# Minibinder mutations against an Acidobacteriota Hcp

The site posed a problem of mixed chemistry: greasy side chains lay among polar and charged groups, so a binder had to cover the former without depriving the latter of partners as water was displaced. The target was Hcp from Acidobacteriota, the tube protein of the type VI secretion system, and the binder was an 80-residue miniprotein. All structures and outcomes here came from computation, and no affinity was measured.

Target sequence: MAIADMFLKVQGVTGEAGDAEHKGEIEVVSWSWGMQASTSVATGQATGKATINELHIVKRVDQSSPTLMTYLRSNKRISQAQLTVRKAGKEPLEYFKIELENVRVTSFKAESEGPELVEHVCLGFSKVTVSYTPQDATGARGGGANVFVADVHSGS

Starting binder: GTLRISRDGDIMTKLWESDKGTLSRRVVLLQKKNNFVRLNAEFSVDKDGNRTLEMSGRPLEDISEEEATRIALEIINAPN

Predicted complex (target, then binder):
């Protein structure tokens, strides 16, 4: 039995994760996120506001799929969503998290990838918090979380 | 350019800085068992000063711990 290690919790949405710590969350196949900013090389000054991209999730079809479609169609405001990346094992560690506030489903695409049905879901938001918890040389917790926070509307 | 490699638990980090001002950082996470997760974080600055951060996570295929370690070392040791 494969052990899922990436989970997406979306307020009001039930997925099919069976994990004891993430029961009912969405199992995530892959994800991507990024941001960019322009800076003039000649002056060293930023030429525009940083652009914070939406969170892109790849997941398999599950019971969350029709709920997410409904939320897209209705432009539902979701108070919170959280992506958790966990190292499984004897000492499991949730070493990387992306927390989102004031979330909306902005895109939903279903497609077949060979024998599998996958869904691409994009989440827009007004605030993002990225957390990384370091590991020591053995892979156990090596310190407290390092945190990045940005408010998309305020430019911070 | 300059190459720096460091290790923090199951995380191996490769930092490469080109003579043209491009800076890249690649992070490879090694987890035991069949559910290896590849957390990639790449930060770059192009010749015009545009800064980009791209992050992603995906599982590696079902492979042995030894093979996953070999792949991670190849990525860290590869020329930029």
């Amino acid at each position: 039995m494969a052990i899922a290690d990436m989970f997406l919790k979306v307020q009001g949405v039930t997925g099919e994760a069976g994990d004891a710590e993430h029961k009912g969350e969405i199992e995530v196949v892959s994800w991507s996120w990024g941001m960019q900013a322009s800076t003039s090389v000649a002056t060293g000054q930023a030429t525009g506001k940083a652009t914070i991209n939406e969170l892109h999730i790849v997941k398999r079809v599950d019971q969350s799929s029709p709920t997410l479609m409904t939320y897209l169609r209705s432009n539902k405001r979701i108070s919170q969503a959280q992506l958790t990346v966990r190292k499984a094992g004897k000492e499991p560690l949730e070493y990387f998290k992306i927390e989102l506030e004031n979330v909306r489903v902005t895109s939903f695409k279903a497609e077949s990838e060979g024998p599998e049905l996958v869904e691409h879901v994009c989440l827009g938001f007004s605030k993002v918090t990225v957390s990384y918890t370091p590991q020591d040389a053995t892979g156990a917790r090596g310190g407290g979380a390092n945190v990045f926070v940005a408010d998309v509307h305020s430019g911070s | 350019g300059t190459l720096r490699i460091s290790r923090d638990g199951d995380i191996m980090t490769k930092l490469w800085e080109s003579d043209k001002g491009t800076l890249s950082r690649r992070v490879v996470l090694l987890q035991k068992k069949n559910n290896f997760v590849r957390l990639n974080a790449e930060f770059s600055v192009d010749k015009d000063g545009n800064r980009t951060l791209e992050m992603s996570g995906r599982p590696l295929e079902d492979i042995s711990e030894e093979e996953a370690t070999r792949i991670a070392l190849e990525i860290i040791n590869a020329p930029n």

The starting design had no reliably predicted position on the target. Each trial mutated the current lead, meaning the best binder so far, and was compared with it.

## Trial 1

The mutations were I to N at position 11, Q to D at 31, L to V at 53 and S to Y at 56, all in binder strands with no known contacts. With these changes, predicted binding came out weaker than for the current lead. The variant also lacked a dependable placement, so contacts offered no explanation.

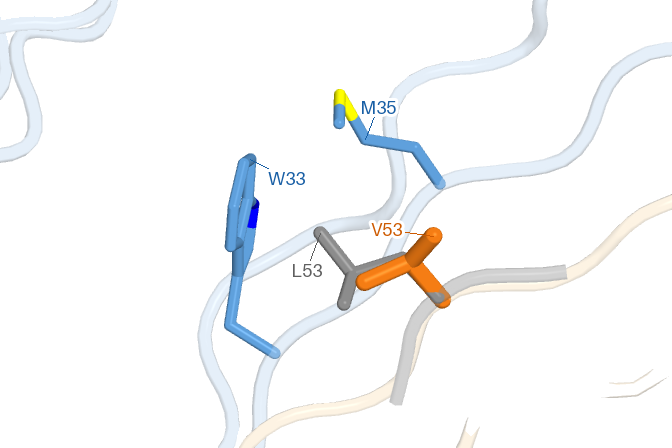
L to V at position 53 near target W33 and M35, with the old side chain gray, the new one orange and target residues blue. These views use one predicted model apiece and draw its polar contacts as dashes; only those that persist from model to model count as bonds in the text.

## Trial 2

This trial combined L to V at position 29 with R to F at 51, M to Q at 55 and P to N at 59, the last three on the binder's fifth strand. None had a known partner. The predicted consequence was weakened binding. The placement remained uncertain, and no single mutation could be blamed.

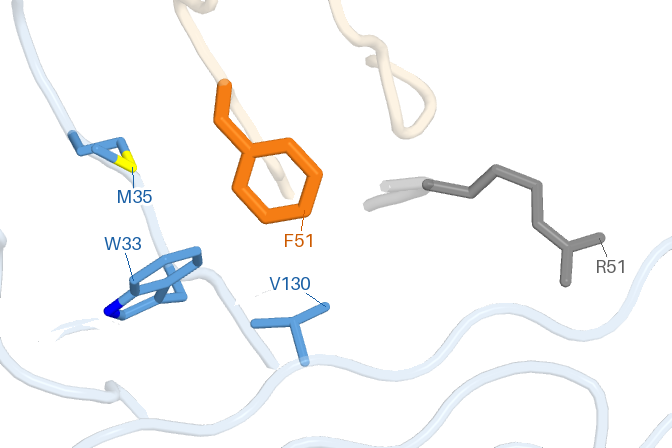
R to F at position 51 near target W33, M35 and V130, with the old binder overlaid on the new pose.

## Trial 3

R to W at position 51 was tested alone, replacing a flexible, charged fifth-strand residue with no known contacts. Against the current lead, predicted binding was much stronger, and the variant became the lead.

A well-defined complex emerged. Binder W51 packed against target M35, Q36, A37 and A50, and its backbone hydrogen-bonded to that of target A37. Further along, binder G57 paired with the backbone of target W31, indicating that the fifth strand ran alongside a target strand. The broad indole ring probably helped settle this alignment by covering nonpolar surface.

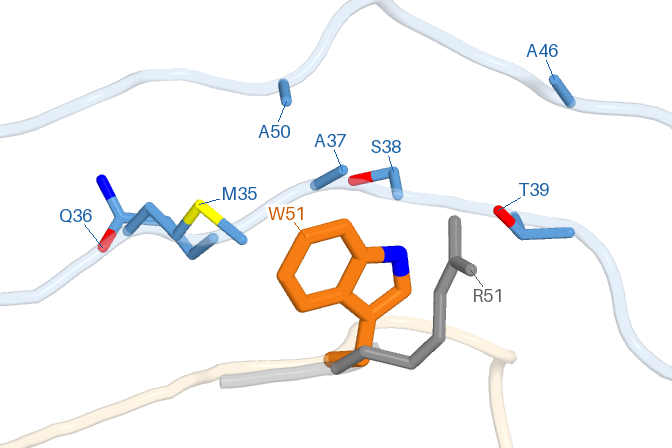
R to W at position 51, with target M35, Q36, A37 and A50.

## Trial 4

The mutations were Q to H at position 31, D to E at 46, N to F at 50 and G to E at 57. Binder Q31 had grazed target I3, D46 had no lasting contact, N50 rested on target S38, and G57 paired with target W31. The mutated binder was predicted to form its complex far less readily. Its placement became uncertain. A charged side chain in place of glycine may have crowded the paired strands, although that change was not isolated.

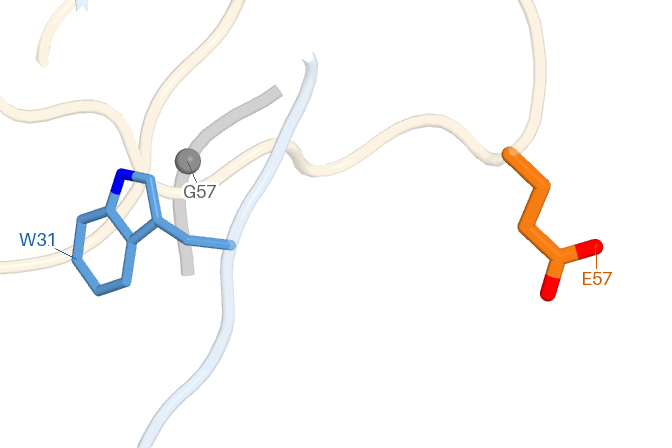
G to E at position 57 near target W31, overlaid on the earlier pose.

## Trial 5

This trial made D to A at position 8, Q to L at 31, L to M at 39 and E to D at 54. Binder L39 had packed against target V85 and Y95. Q31 brushed target I3, E54 brushed target W33 and G34, and D8 had no regular partner. With these mutations, modelled binding came out much weaker than for the lead, and no reliable pose remained. Flexible methionine may have fitted the hydrophobic patch less well than leucine, but any of the four could have been responsible.

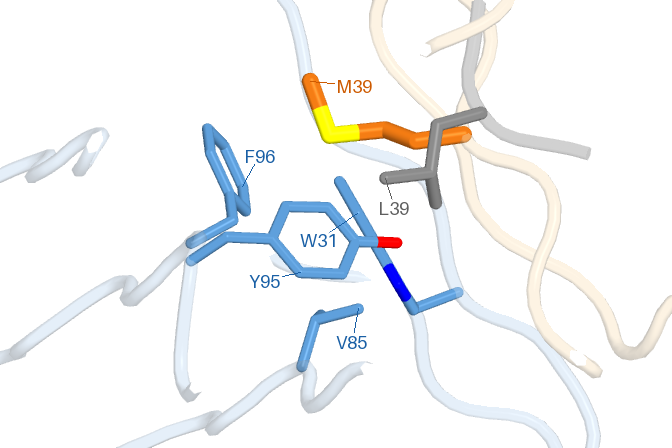
L to M at position 39, with target W31, V85, Y95 and F96.

## Trial 6

K to D at position 32 reversed the charge of a third-strand residue that had leaned on target I3. The predicted consequence was preserved binding, and the lead was unchanged. Binder D32 lay near the like charge of target D5. That this cost nothing evident suggested that water could screen the two carboxylates.

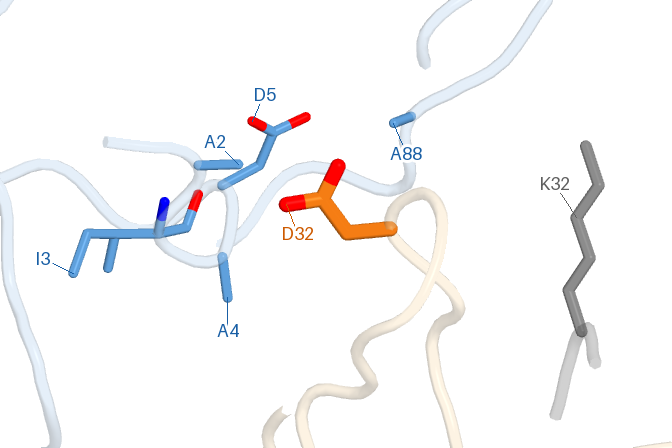
K to D at position 32 near target I3, D5 and A88, with the old binder overlaid on the new pose.

## Trial 7

N to D at position 40 added a negative charge to the fourth strand, at a residue with no lasting target contact. Relative to the lead, predicted binding was much weaker. Binder D40 also stayed clear of the target, while binder K32 gained packing against target D5. These contacts did not explain the loss.

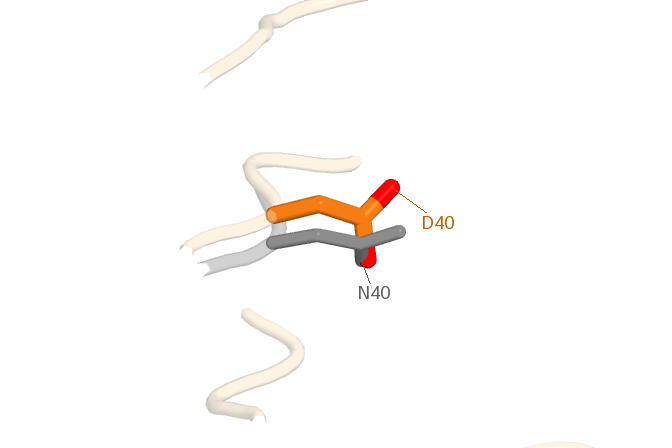
N to D at position 40, with no target residue close enough to draw.

## Trial 8

S to I at position 6 put a branched hydrocarbon on the first strand, where serine had no consistent partner. The complex was predicted to form far less readily, and the binder could no longer be placed with confidence. No direct contact had been removed, so the cause was unclear.

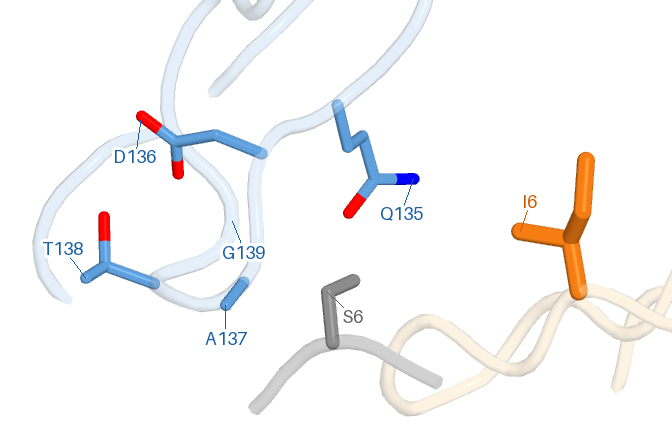
S to I at position 6 near target Q135 to G139, overlaid on the earlier pose.

## Trial 9

I to V at position 11 shortened a second-strand side chain that did not regularly touch the target. With this mutation, computed binding came out far weaker than for the lead. The pose became uncertain, which the contacts did not account for. Such a conservative change having so large an effect suggested that this lead's predicted docking was fragile.

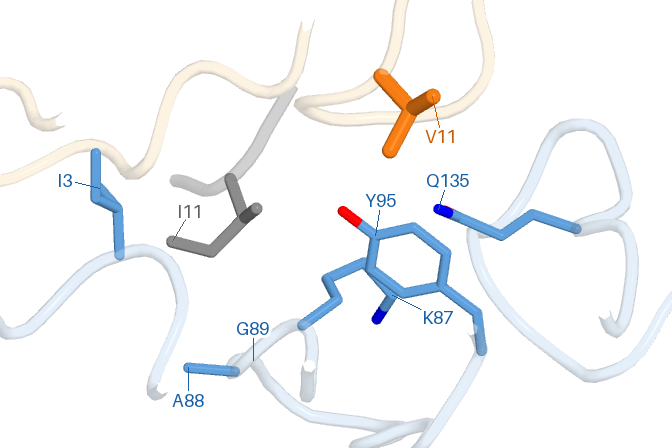
I to V at position 11 near target I3, K87, A88 and Y95, overlaid on the earlier pose.

## Trial 10

E to N at position 54 shortened and neutralized a fifth-strand residue that had lightly touched target W33 and G34. The predicted consequence was greatly weakened binding, with no dependable complex. Aspartate here had also accompanied a loss in trial 5. Both replacements were shorter than glutamate and generally less favorable in strands, so they may have unsettled the pairing strand.

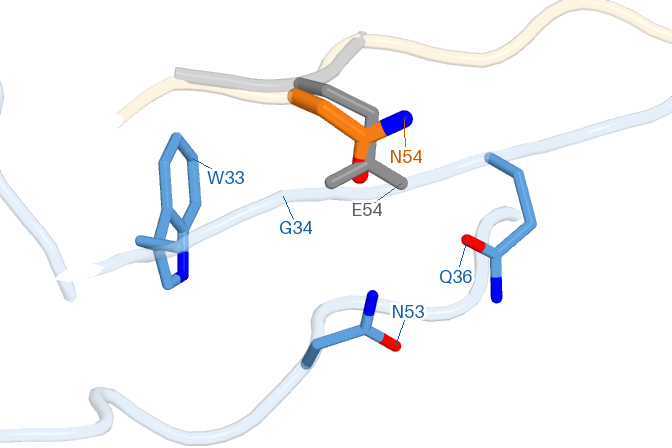
E to N at position 54, with target W33, G34, Q36 and N53.

## Trial 11

K to V at position 32 replaced the lysine resting on target I3. Compared with the lead, predicted binding was far weaker, and the placement was lost. Aspartate had been tolerated, so removing the positive charge was an unlikely cause. The position may instead have preferred a polar side chain to a hydrophobic one branched close to the backbone.

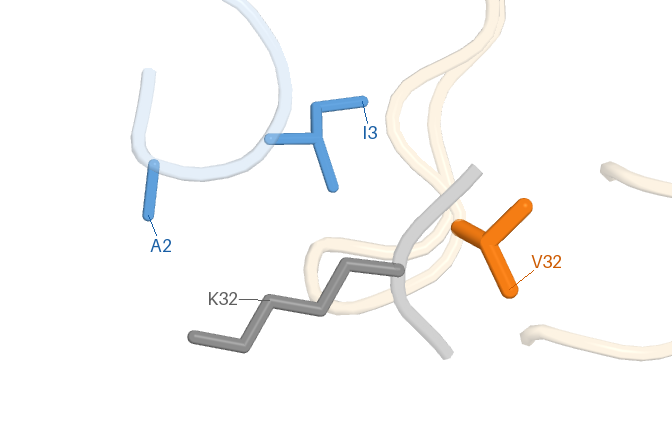
K to V at position 32 near target A2 and I3, overlaid on the earlier pose.

## Trial 12

The mutations were K to D at position 32, V to I at 37, W to R at 51 and I to T at 75. Binder K32 had touched target I3, and V37 had packed against target A4 and M6. W51 covered target M35, Q36, A37 and A50, while I75, in the helix, had no steady partner. The complex was predicted to form more readily, and all four mutations were carried forward.

Binder I37 kept valine's contacts and also reached target D5 and V85. Binder D32 packed against target I3 and A88, still close to target D5. The restored R51 gave up tryptophan's packing but kept the backbone bond to target A37, so the indole was dispensable in this background. Better filling by isoleucine was a plausible source of the gain, though it was never tested alone.

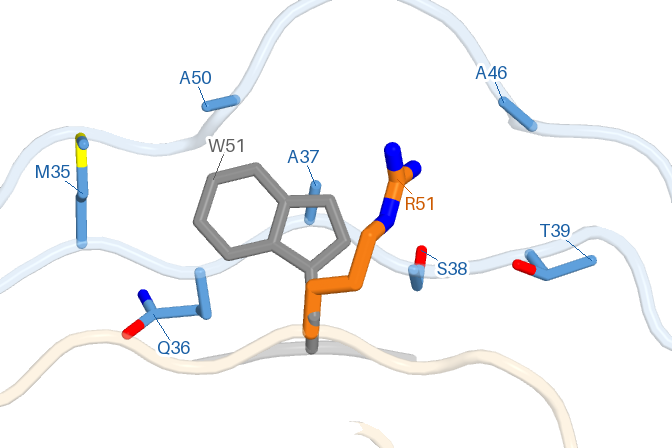
W to R at position 51, with target M35, Q36, A37 and A50.

## Trial 13

P to A at position 59 altered a fifth-strand residue that had packed against target V29. With this mutation, predicted binding came out stronger than for the lead, and A59 was retained. It formed a backbone hydrogen bond with target V29. Proline has no amide hydrogen to donate, so alanine probably allowed the strand pairing to extend. Asparagine could have done likewise in trial 2, but came with other mutations in a binder with no settled pose.

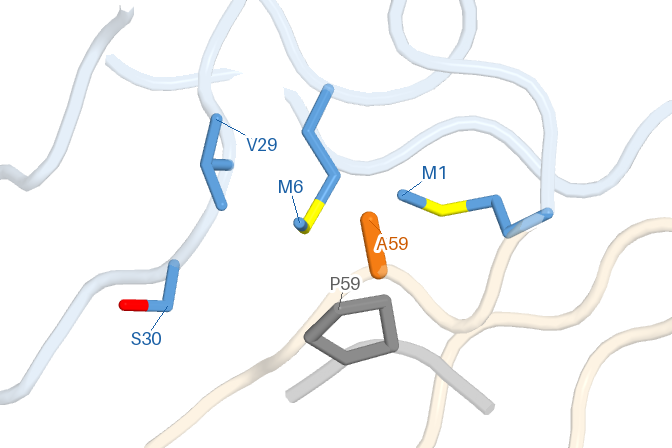
P to A at position 59, with target M6, V29 and S30.

## Trial 14

N to V at position 35 changed a fourth-strand residue that had only grazed target A2. The predicted consequence was weakened binding. Binder V35 made marginal contact with target A2, I3 and A4, while binder L30 lost its packing against target K87. Glancing contacts apparently did not compensate for a firmer one lost nearby.

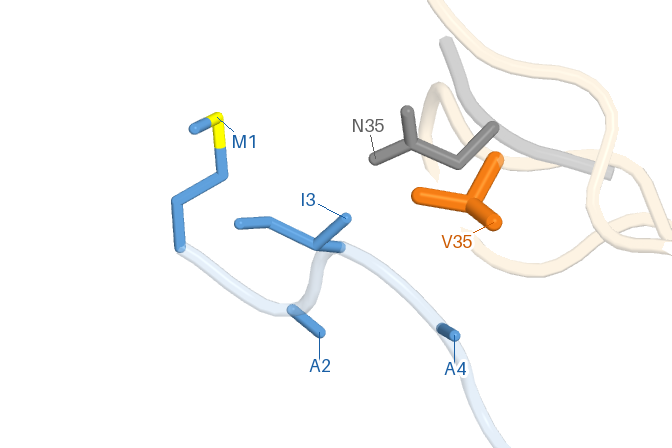
N to V at position 35, with target A2, I3 and A4.

## Trial 15

N to D at position 77 placed a negative charge on the binder's helix, where asparagine had no lasting target contact. Against the lead, modelled binding was weaker. Binder D77 had no partner either. Elsewhere, binder V28 gained packing on target Y95 and binder R51 a hydrogen bond to target T39, so the contacts left the decline unexplained.

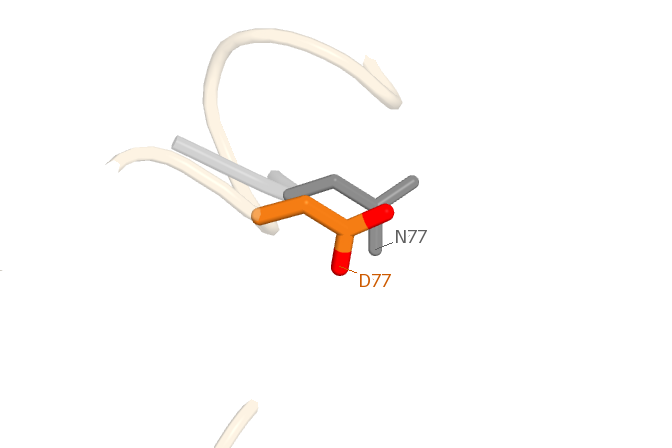
N to D at position 77, with no target residue close enough to draw.

## Trial 16

S to I at position 6 was tested on the current lead, where the serine still lacked a regular partner. The complex was predicted to form about as readily, and the mutation was not kept. Binder I6 made no steady contact. Binder R51 gained a hydrogen bond to the backbone of target S38, while binder N50 lost one to that of target T39. The contrast with trial 8 showed a dependence on background, perhaps because this lead was more securely docked.

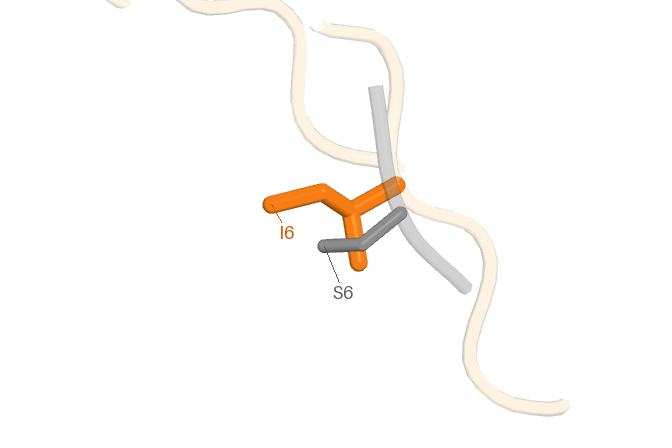
S to I at position 6, with no target residue close enough to draw.

## Trial 17

The mutations were R to G at position 26, I to A at 37, D to Y at 48 and R to M at 51. Binder R26 had no steady contact, I37 packed against target D5, M6 and V85, loop residue D48 brushed target T39, and R51 paired with target A37. With these changes, predicted binding came out much weaker than for the lead.

Binder A37 only skimmed target A4 and M6, and Y48 skimmed target T39, S40 and V41. M51 kept the backbone bond, and G26 touched nothing consistently. Binder G49 lost its hydrogen bond to target T39, although V28 gained packing on target Y95. The lost bulk at position 37 was a likely contributor, but was not isolated.

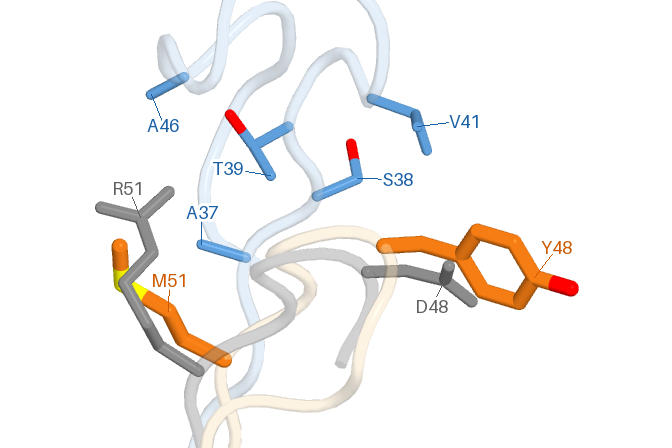
R to M at position 51 and D to Y at 48, with target A37, S38, T39 and V41.

## Trial 18

This trial made L to F at position 39, L to G at 53, G to A at 57 and L to M at 60. Binder L39 had packed against target V85 and Y95, and L53 met target M35 through both packing and backbone pairing. G57 paired with target W31, while L60 had no regular partner. The predicted consequence was greatly weakened binding, without a reliable pose. Glycine at 53 may have loosened the strand, and added bulk at 39 or 57 may have crowded the interface. These effects could not be separated.

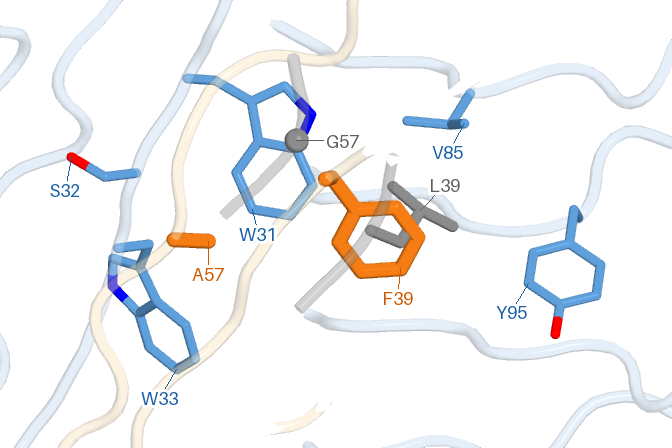
L to F at position 39 and G to A at 57 near target W31, W33, V85 and Y95, overlaid on the earlier pose.

## Trial 19

The mutations were D to I at position 32, N to Q at 50, S to V at 56 and G to L at 57. Binder D32 had sat against target A88 near target D5, and N50 had packed on target S38 and bonded to the backbone of target T39. S56 touched target S32, and G57 paired with target W31. Relative to the lead, predicted binding was far weaker, and the placement became uncertain. Isoleucine at 32 echoed the valine of trial 11, and leucine at 57 may have lacked room, but neither was tested alone.

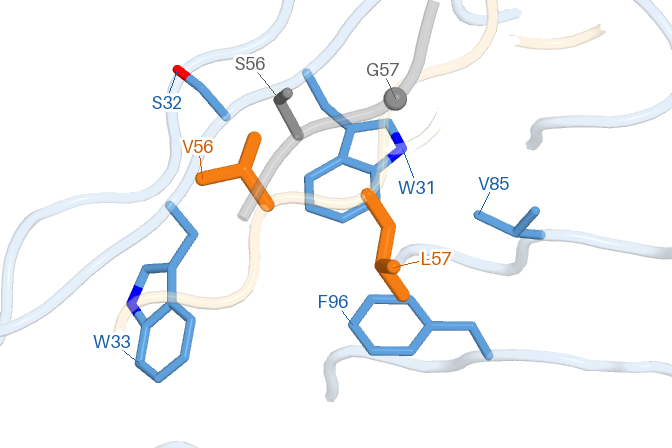
G to L at position 57 and S to V at 56 near target W31, S32 and W33, overlaid on the earlier pose.

## The resulting design

The best design overall came from trial 13. It had a confidently modelled interface and was predicted to bind far more strongly than the start. It carried K to D at position 32, V to I at 37, P to A at 59 and I to T at 75, with position 51 back at arginine.

Final binder: GTLRISRDGDIMTKLWESDKGTLSRRVVLLQDKNNFIRLNAEFSVDKDGNRTLEMSGRALEDISEEEATRIALETINAPN

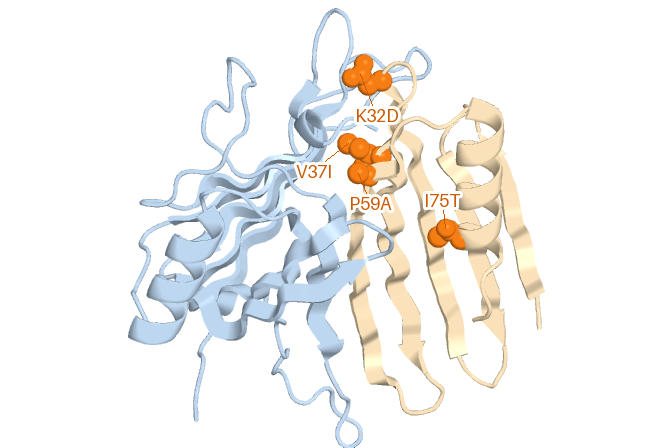
The final complex, with the target pale blue, the binder pale orange and side chains that differ from the start as orange spheres.

## What the predictions favored

The predictions favored a binder that laid a strand along the target's own. Binder R51, L53, M55, G57 and A59 paired through their backbones with target A37, M35, W33, W31 and V29, respectively. Position 59 did better with a free backbone amide than with proline, and position 51 kept its bond with arginine, tryptophan or methionine. Glycine appeared preferable at 57, although it was only ever replaced alongside other mutations.

Medium-sized hydrophobic side chains supplied the main packing. Binder L53 lay on target M35, and binder M55 on target W31, W33 and F96. Binder I37 met target M6 and V85, L39 met target V85 and Y95, and L30 met target K87 and Y95. Polar groups secured the ends of the strand: binder G49 and N50 hydrogen-bonded to target T39, and binder E61 formed a salt bridge with target R60.

The predictions disfavored branched hydrophobic residues at binder position 32, valine at 35 and shorter replacements for E54. Combinations that shrank I37 or L53, or replaced L39, also fared poorly. Positions without target contacts were not automatically safe, since aspartate at 40 or 77 and valine at 11 each weakened predicted binding in the lead on which it was tested.